Substitutions in a minibinder against fructose-6-phosphate aldolase 1

A phenylalanine on a helix near the N-terminus stood out at the binding site of the target, fructose-6-phosphate aldolase 1 from Gammaproteobacteria. The binder was a 66-residue minibinder. The structures and the direction of each binding change came from computation, and no measurement confirmed them.

Target sequence: MEFYLDTADTAQVRQFIRSLPLSGVTTNPSLVAKVRRPLSDILNELRDMLGEKTRLFVQILANHPDKMVEEAIKLSEQHRNLVIKIPVTLSGLEAIKQLTAQNIPTLGTAVYGAGQGFFGSIGRSKLYRPLCQPY

Starting binder: ERRITVRDPEDLEDLDDAVRVIIVFDRDGLRIVITAMLVRVPGDDDTFILIPDDGVTVEEVIEALQ

Predicted structure:
């Protein structure tokens, strides 16, 4: 069993870290925007609180596959143990393929409305099924 | 774990300080992902309430915590 907080609010994570066996923290662009802090500062603080073994999930913002790959590589160089969330579009699937070849963990996210599912690659192209995530 | 109570979402309307959680577990060779809202019980720092999101049952959340 893996247990994640879905937030970019590091004060909220701090409230639960002592009481819950967190496997990591998931974010999305809306959550990051709400806290009005640079993403790099959020990720650094989360890593400091959670230690090296937890997973931090962050979604890239680029829309072109080459820019998605470039953004994902840059994030993974600056921050340890990230999983890069990528929308499952044709461009996103191309980016996932390239990043998997470079051993950068990814997670495909759904682009549908209600009843969304997702799949992804973590390290060696691991697939999540069935998945249901509200974002 | 025994300090986590699972409640029907219709029973709780004022969810200040709630956070969404994602729970991943294995069932029948599949990896299942469910979502819920987590609320700390006022006055009890060690007790939490999990409220399943739409389309997730109380029984599914209980199974995930086992």
């Amino acid at each position: 069993m893996e247990f994640y907080l879905d937030t970019a609010d590091t004060a909220q994570v701090r409230q639960f870290i002592r009481s819950l066996p967190l496997s990591g923290v998931t974010t999305n662009p809306s959550l990051v925007a709400k806290v009005r802090r640079p993403l790099s500062d959020i990720l650094n603080e989360l890593r400091d609180m959670l230690g090296e073994k937890t997973r931090l999930f962050v979604q890239i913002l680029a829309n072109h596959p080459d820019k998605m790959v470039e953004e994902a590589i840059k994030l993974s160089e600056q921050h340890r143990n990230l999983v890069i969330k990528i929308p499952v579009t044709l461009s996103g699937l191309e980016a996932i393929k390239q990043l998997t070849a470079q051993n950068i963990p990814t997670l495909g996210t759904a682009v549908y409305g209600a009843g969304q599912g997702f799949f992804g690659s973590i390290g060696r192209s691991k697939l999540y099924r069935p998945l249901c995530q509200p974002y | 774990e025994r300090r986590i109570t699972v409640r029907d979402p219709e029973d709780l309307e004022d969810l200040d300080d709630a956070v969404r959680v994602i729970i991943v577990f294995d069932r029948d060779g599949l990896r299942i992902v469910i979502t819920a809202m987590l609320v700390r019980v006022p006055g009890d720092d060690d007790t939490f309430i999990l409220i399943p999101d739409d389309g997730v049952t109380v029984e599914e959340v209980i199974e995930a915590l086992q």

That phenylalanine was the target's Phe16, and the binder's Val19, Leu38 and Phe48 began against it. The binder's second strand ran along the target's first, with backbone hydrogen bonds from binder Arg20, Ile22 and Val24 to target Asp6, Tyr4 and Glu2, respectively. Every substitution below was made in the binder.

Step 1. Arg20 to His, Arg31 to Ala and Phe48 to His gave what was likely a far poorer binder than the starting design. His20 kept the backbone bond to target Asp6, but Ala31, on the third strand, lost the salt bridge to target Glu2. His48, on the fourth, gave up contact with target Phe16, Ser19 and Leu20. The binder moved, and its Val19 left target Thr7 and Phe16. Losing both a charge pair and nonpolar cover plausibly contributed.

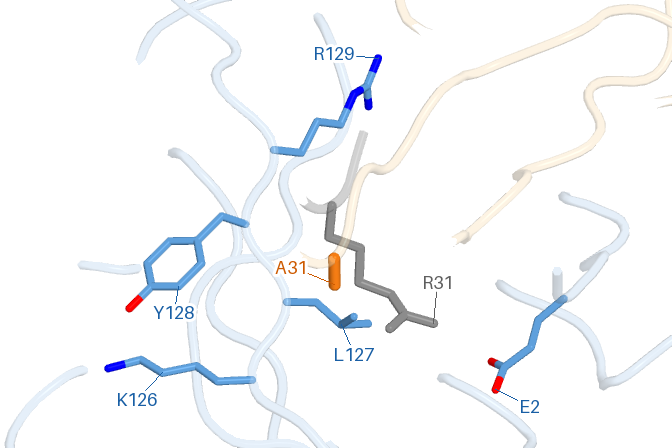
Binder Arg31 to Ala near target Glu2, Tyr128 and Arg129, with the old side chain gray, the new one orange and target residues blue. Dashes in these pictures mark polar contacts in a single prediction; the text counts only contacts that most of the models share.

Step 2. Val19 to Gln, Arg31 to Trp and Thr35 to Tyr, compared with the starting design, produced much looser predicted binding. The variant could not be placed reliably, so its contacts were unknown. Val19 had nestled among target Thr7, Gln12 and Phe16, where a longer, polar side chain may have fitted badly. Tryptophan could not replace the charge that Arg31 offered target Glu2, and Thr35 had only grazed target Cys132.

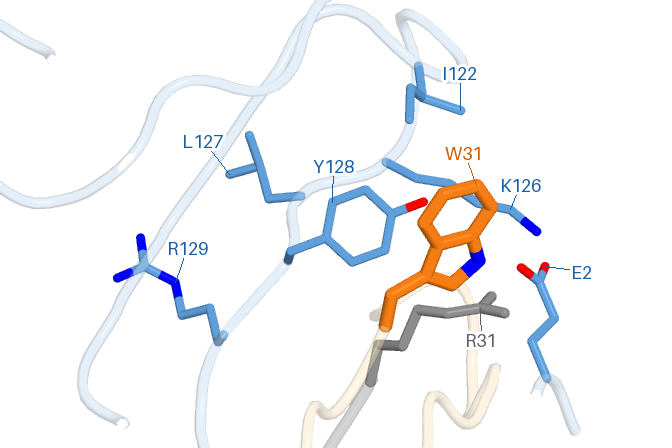
Binder Arg31 to Trp near target Glu2, Tyr128 and Arg129.

Step 3. Against the starting design, the binder carrying Ile23 to Leu, Asp44 to Ser and Asp45 to Pro showed a large predicted loss of affinity. It settled differently, with Leu23 on the second strand keeping target Phe3 but losing Met1. In the loop, position 44 stayed off the target and position 45 still brushed target Ser19. These small differences hardly explained the loss, though proline may have constrained the loop.

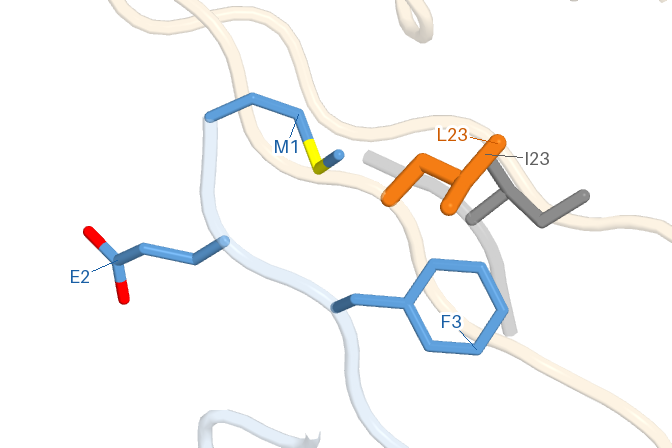
Binder Ile23 to Leu beside target Met1, Glu2 and Phe3.

Step 4. Ile23 to Ser, Leu30 to Asp and Val33 to Met likely made a far poorer binder than the starting design. No dependable bound arrangement emerged. Ile23 had covered target Met1 and Phe3, which a small, polar serine would probably leave exposed. On the third strand, Leu30 had made no lasting contact, and Val33 had only skimmed target Phe118 and Pro130 to Cys132.

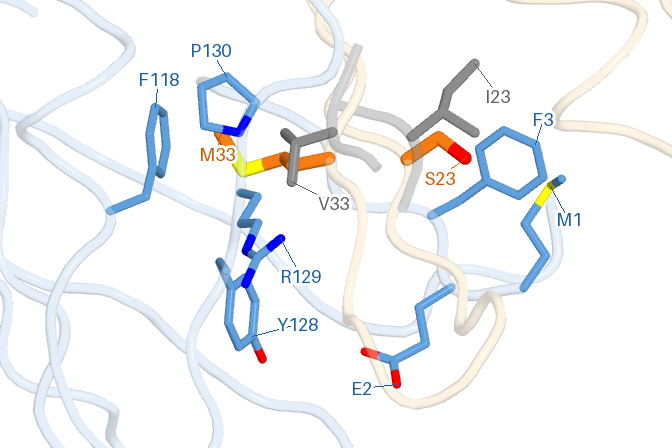
Binder Val33 to Met and Ile23 to Ser, with target Met1, Phe3, Phe118 and Pro130.

Step 5. Leu30 to Arg, Leu38 to Ile and Arg40 to Gln, all on the third strand, produced tighter predicted binding than the starting design. Leu38 had touched target Phe16, whereas Ile38 reached Phe3 as well. Arg40 had hydrogen-bonded to the backbone of target Gln15, and Gln40 both bonded to that residue and lay against it. Position 30 stayed clear of the target. Bridging the aromatic rings and fitting closer to the helix may both have helped. All three substitutions were carried forward as the best design so far.

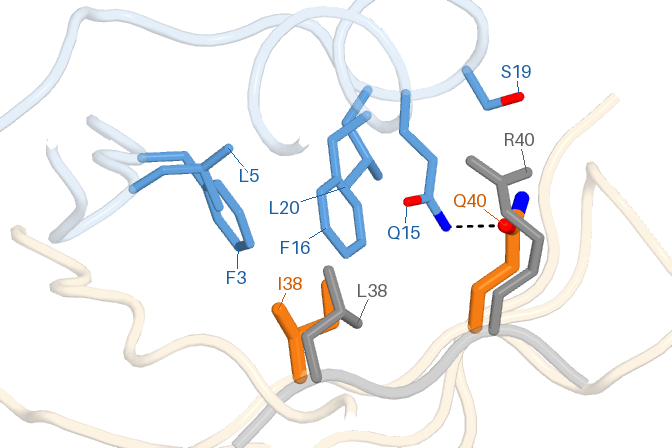
Binder Leu38 to Ile and Arg40 to Gln, facing target Phe3, Gln15 and Phe16.

Step 6. In comparison to the best design so far, the binder carrying Phe48 to Trp, Asp54 to His and Val56 to Trp showed a predicted loss of affinity. Trp48 retained target Phe16 and Ser19 but lost Leu20, suggesting that the larger ring fitted less well. Loop residues His54 and Trp56 made no persistent contact. Binder Leu65 gained target Met1, while binder Val19 lost target Thr7.

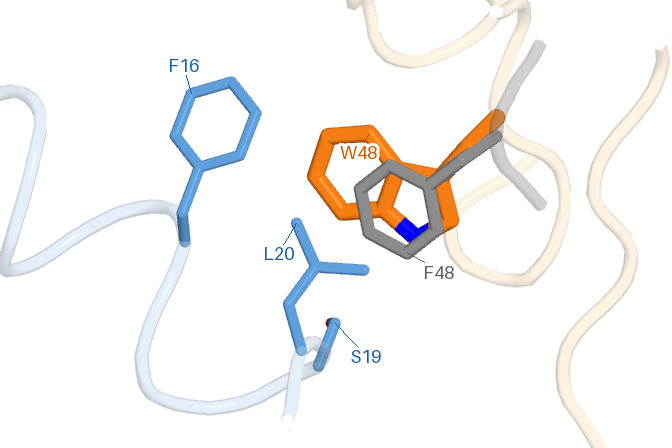
Binder Phe48 to Trp beside target Phe16, Ser19 and Leu20.

Step 7. Val21 to Thr, Asp46 to Glu and Leu65 to Phe gave a likely far poorer binder than the best design so far. Its placement was too uncertain to assign contacts. Val21 had rested on target Phe3, and threonine would bring a hydroxyl to that nonpolar contact. Lengthening Asp46 might have disturbed its hydrogen bond to target Ser19. Leu65, on the binder's helix, had scarcely reached target Met1.

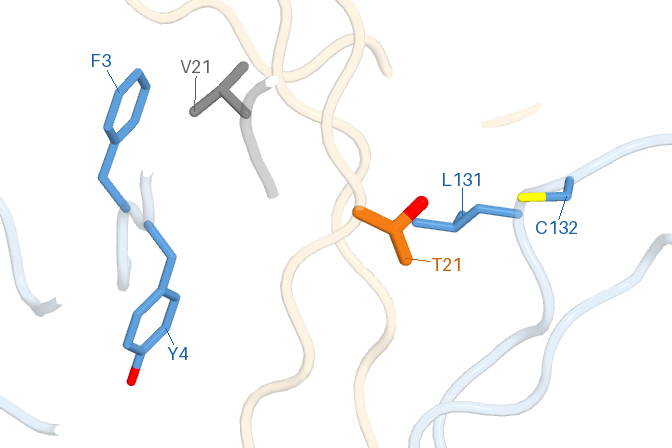
Binder Val21 to Thr near target Phe3 and Tyr4, with the variant laid onto the earlier design's pose.

Step 8. Ile4 to Leu, Arg20 to Ala and Leu65 to Phe, compared with the best design so far, produced looser predicted binding. Leu4, on the first strand, lost a faint contact with target Leu20, and Ala20 kept both backbone bond and contact with target Asp6. The binder repositioned, with its Phe65 and Phe25 meeting target Met1. The contacts gave no clear cause, although alanine removed a positive charge beside an aspartate.

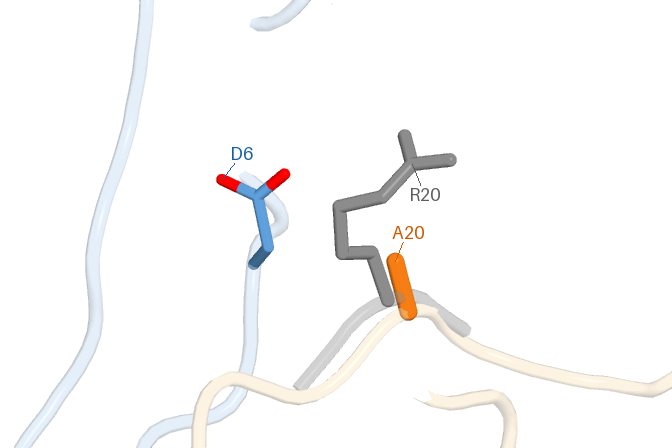
Binder Arg20 to Ala opposite target Asp6.

Step 9. Relative to the best design so far, the binder carrying Ile23 to Leu, Ile34 to Val and Val39 to Ile showed essentially no change in predicted affinity, and it was not kept. Leu23 again held target Phe3 without Met1, but the binder adjusted and its Phe25 took up Met1, perhaps compensating. Val34 lost target Leu131, and position 39 stayed out of contact. Leu23 was thus unlikely to explain step 3 alone.

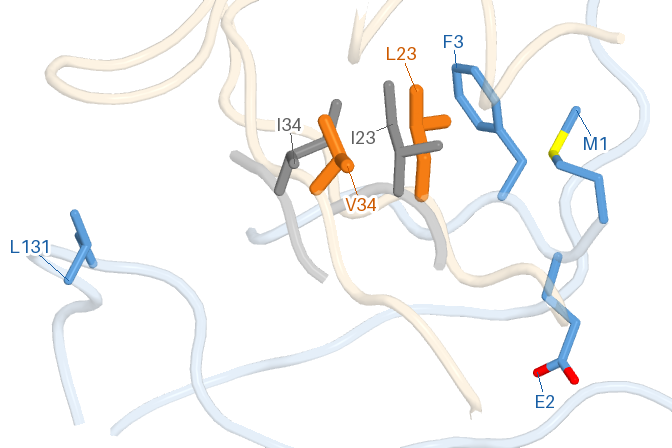
Binder Ile23 to Leu and Ile34 to Val, with target Met1, Phe3 and Leu131.

Step 10. Ile22 to Thr, Arg31 to Lys and Ala64 to Arg likely made a poorer binder than the best design so far. Thr22 kept the backbone bond to target Tyr4 but lost Thr26. Lys31, although still positive, only grazed target Glu2 and left Tyr128, suggesting that arginine's reach and broad charged tip mattered. Arg64 met target Met1 as the binder moved, and binder Val21 traded target Phe3 for Leu5.

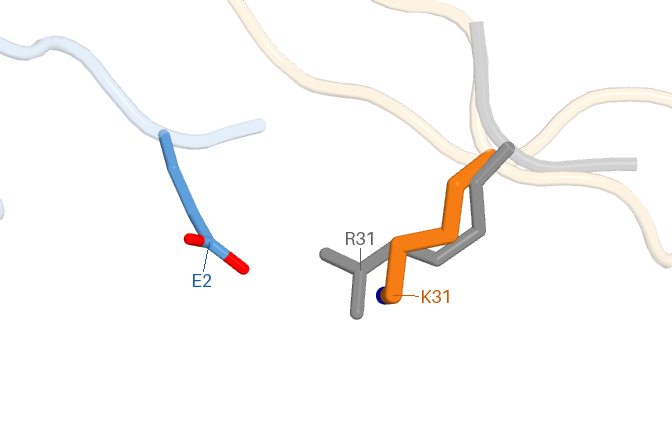
Binder Arg31 to Lys near target Glu2, with the old binder laid onto the new pose.

Step 11. Arg20 to Ala, Ile22 to Val and Val24 to Ile produced looser predicted binding than the best design so far. The backbone bonds along the second strand all survived. However, the shorter Val22 no longer reached target Thr26, and Ile24 leaned on target Tyr4 instead of Glu2. Strand pairing evidently left room for side chains to make a difference.

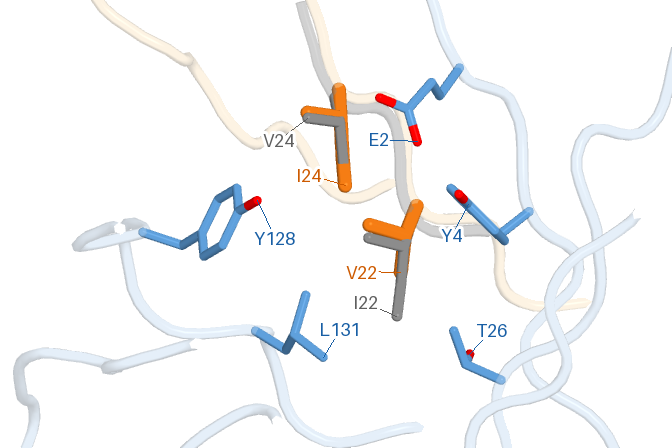
Binder Ile22 to Val and Val24 to Ile, with target Glu2, Tyr4 and Thr26.

Step 12. In comparison to the best design so far, the binder carrying Arg2 to Pro, Ile23 to Leu and Phe25 to Tyr showed a predicted gain in affinity. Arg2 had touched target Pro21, whereas Pro2 set its nonpolar ring against target Leu20. Leu23 kept target Phe3 and released Met1, which Tyr25 now covered. Phe25 had reached Met1 in several variants that were no better, so that contact alone probably did not explain the gain. All three were carried forward into the new best design so far.

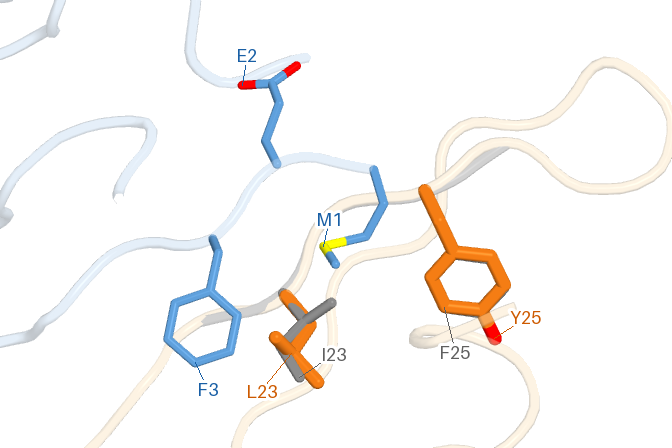
Binder Ile23 to Leu and Phe25 to Tyr beside target Met1 and Phe3, with the old binder laid onto the new pose.

Step 13. Glu10 to Asp, Phe48 to Tyr and Asp53 to Glu left the binder likely on par with the best design so far, which was retained. Tyr48 preserved contact with target Phe16 and Leu20 and added a hydrogen bond to Ser19. In the loops, Asp10 stayed away from the target and Glu53 just brushed target Gln116. The new bond may merely have repaid the cost of taking a hydroxyl out of water.

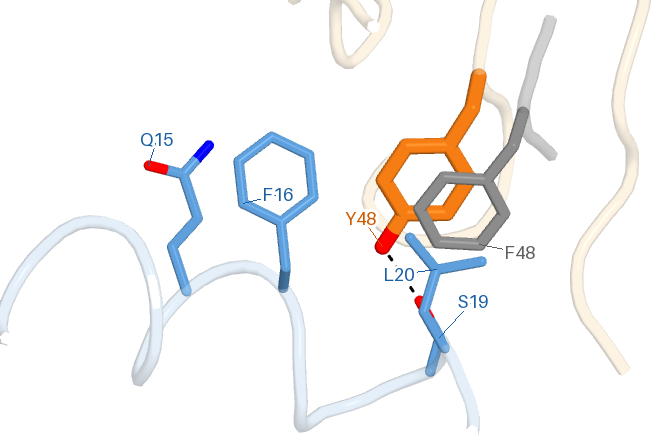
Binder Phe48 to Tyr with target Phe16, Ser19 and Leu20.

Step 14. Ile4 to Val, Val19 to Leu and Ala64 to Leu, compared with the best design so far, produced much looser predicted binding. No trustworthy complex was obtained. Ile4 and Ala64 had only skimmed target Leu20 and Met1, respectively, while Val19 had been seated among target Thr7, Gln12 and Phe16. Suspicion therefore fell on position 19, where even a nonpolar side chain might be too long.

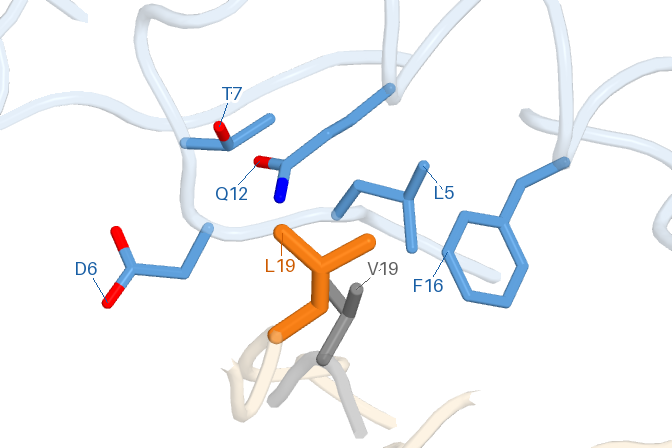
Binder Val19 to Leu among target Thr7, Gln12 and Phe16.

Step 15. Against the best design so far, the binder carrying Arg20 to Ala, Phe48 to Tyr and Glu60 to Ala showed a predicted loss of affinity. Tyr48 behaved as in step 13, Ala20 still paired with target Asp6, and position 60 remained off the target. Contacts did not account for the loss, but its recurrence with Ala20 hinted that arginine's attraction to Asp6 was useful.

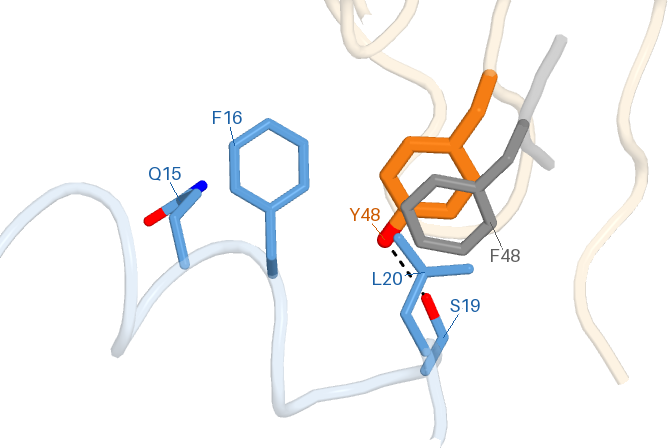
Binder Phe48 to Tyr near target Gln15, Phe16, Ser19 and Leu20.

Step 16. Ile32 to Val, Glu60 to Pro and Ala64 to Val gave a likely far poorer binder than the best design so far. Positions 32 and 60 had no lasting target contact before or after. Val64 gained a firmer touch on target Met1, and binder Asp46 bonded to target Ser19. The cause may have lain within the binder, since proline lacks the backbone hydrogen its helix would need and valine also suits helices poorly.

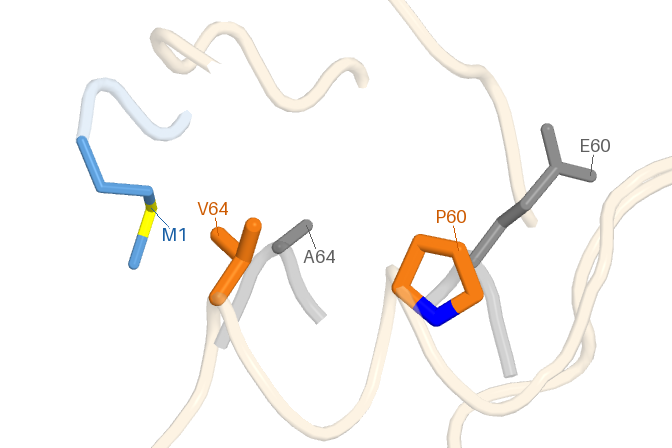
Binder Ala64 to Val and Glu60 to Pro, with target Met1 and the old binder laid onto the new pose.

Step 17. Arg20 to Tyr, Ile22 to Val and Phe48 to Leu produced looser predicted binding than the best design so far. Tyr20 stayed paired with target Asp6 and Leu48 kept target Phe16 and Leu20, but Val22 again fell short of target Thr26. The binder shifted, and its Asp45 lost a salt bridge to target Arg18 and a backbone hydrogen bond with Ser19. These losses probably outweighed new contacts, such as binder Ile38 with target Leu20.

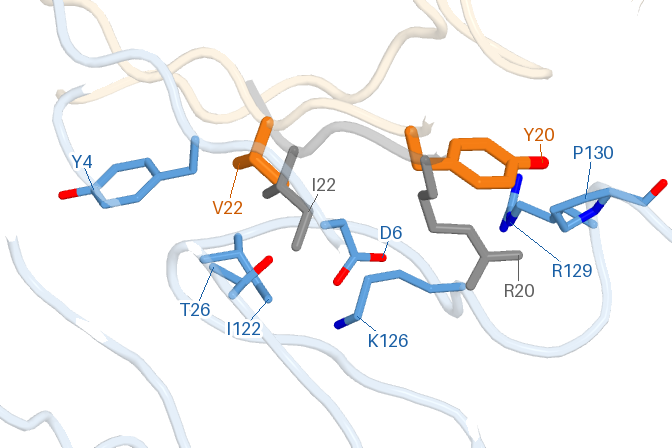
Binder Ile22 to Val and Arg20 to Tyr, with target Tyr4, Asp6 and Thr26.

Step 18. In comparison to the best design so far, the binder carrying Pro2 to Gly, Val19 to Phe and Asp45 to Ser showed a large predicted loss of affinity. Gly2 exchanged contact with target Leu20 for a backbone bond to Ser19. Phe19 kept target Gln12 and Phe16 but lost Thr7, and Ser45 forfeited the salt bridge to target Arg18. The binder was displaced, possibly by the bulky ring, and its Ile38 slid from target Phe16 to Leu20. A new salt bridge between binder Arg20 and target Asp6 did not make up the difference.

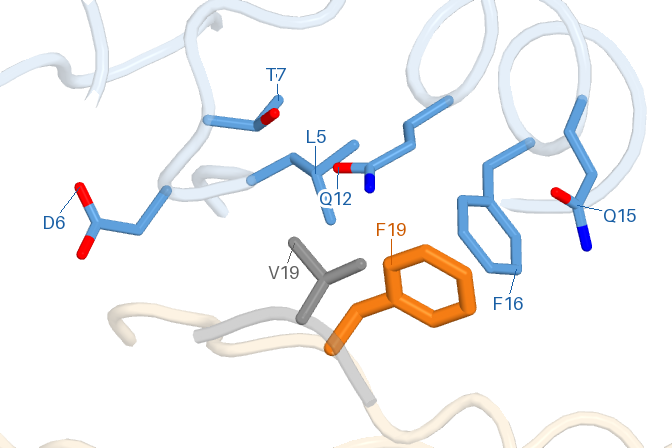
Binder Val19 to Phe among target Thr7, Gln12 and Phe16.

The best design overall came from step 12 and carried Arg2 to Pro, Ile23 to Leu, Phe25 to Tyr, Leu30 to Arg, Leu38 to Ile and Arg40 to Gln. It was predicted to bind far better than the starting design, with a confidently modelled interface.

Final binder: EPRITVRDPEDLEDLDDAVRVILVYDRDGRRIVITAMIVQVPGDDDTFILIPDDGVTVEEVIEALQ

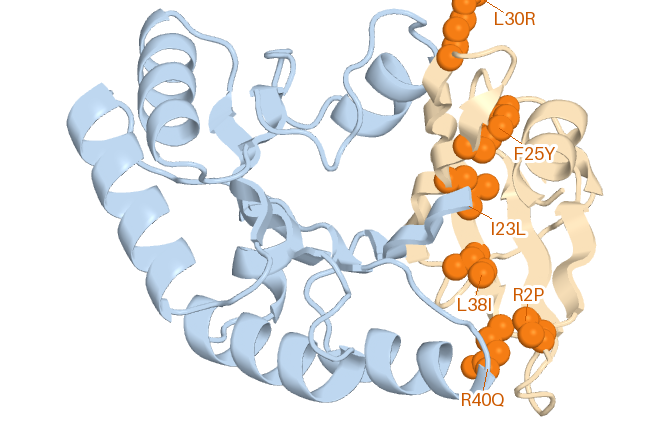
The whole final complex, with the target pale blue, the binder pale orange and side chains that differ from the start as orange spheres.

The predictions favored a binder strand paired with target Glu2, Tyr4 and Asp6 and flanked by closely fitting side chains, though substitutions came in groups and individual roles remained inferences. On the binder, that meant a compact valine at 19, nonpolar residues at 21 and 23 against target Phe3, and an isoleucine at 22 long enough to reach target Thr26. Binder Ile38 spanned target Phe3 and Phe16, Phe48 covered Phe16 and Leu20 (tyrosine appeared tolerable there), and Pro2 and Tyr25 met Leu20 and Met1, respectively.

Among polar groups, the predictions favored binder Arg31 for target Glu2, Arg20 beside Asp6, Gln40 for Gln15 and Asp45 for Arg18. They disfavored designs with larger residues at binder position 19, polar ones at 21 or 23, shorter ones at 22, replacement of Arg20, Arg31 or Asp45, or proline within the binder's helix.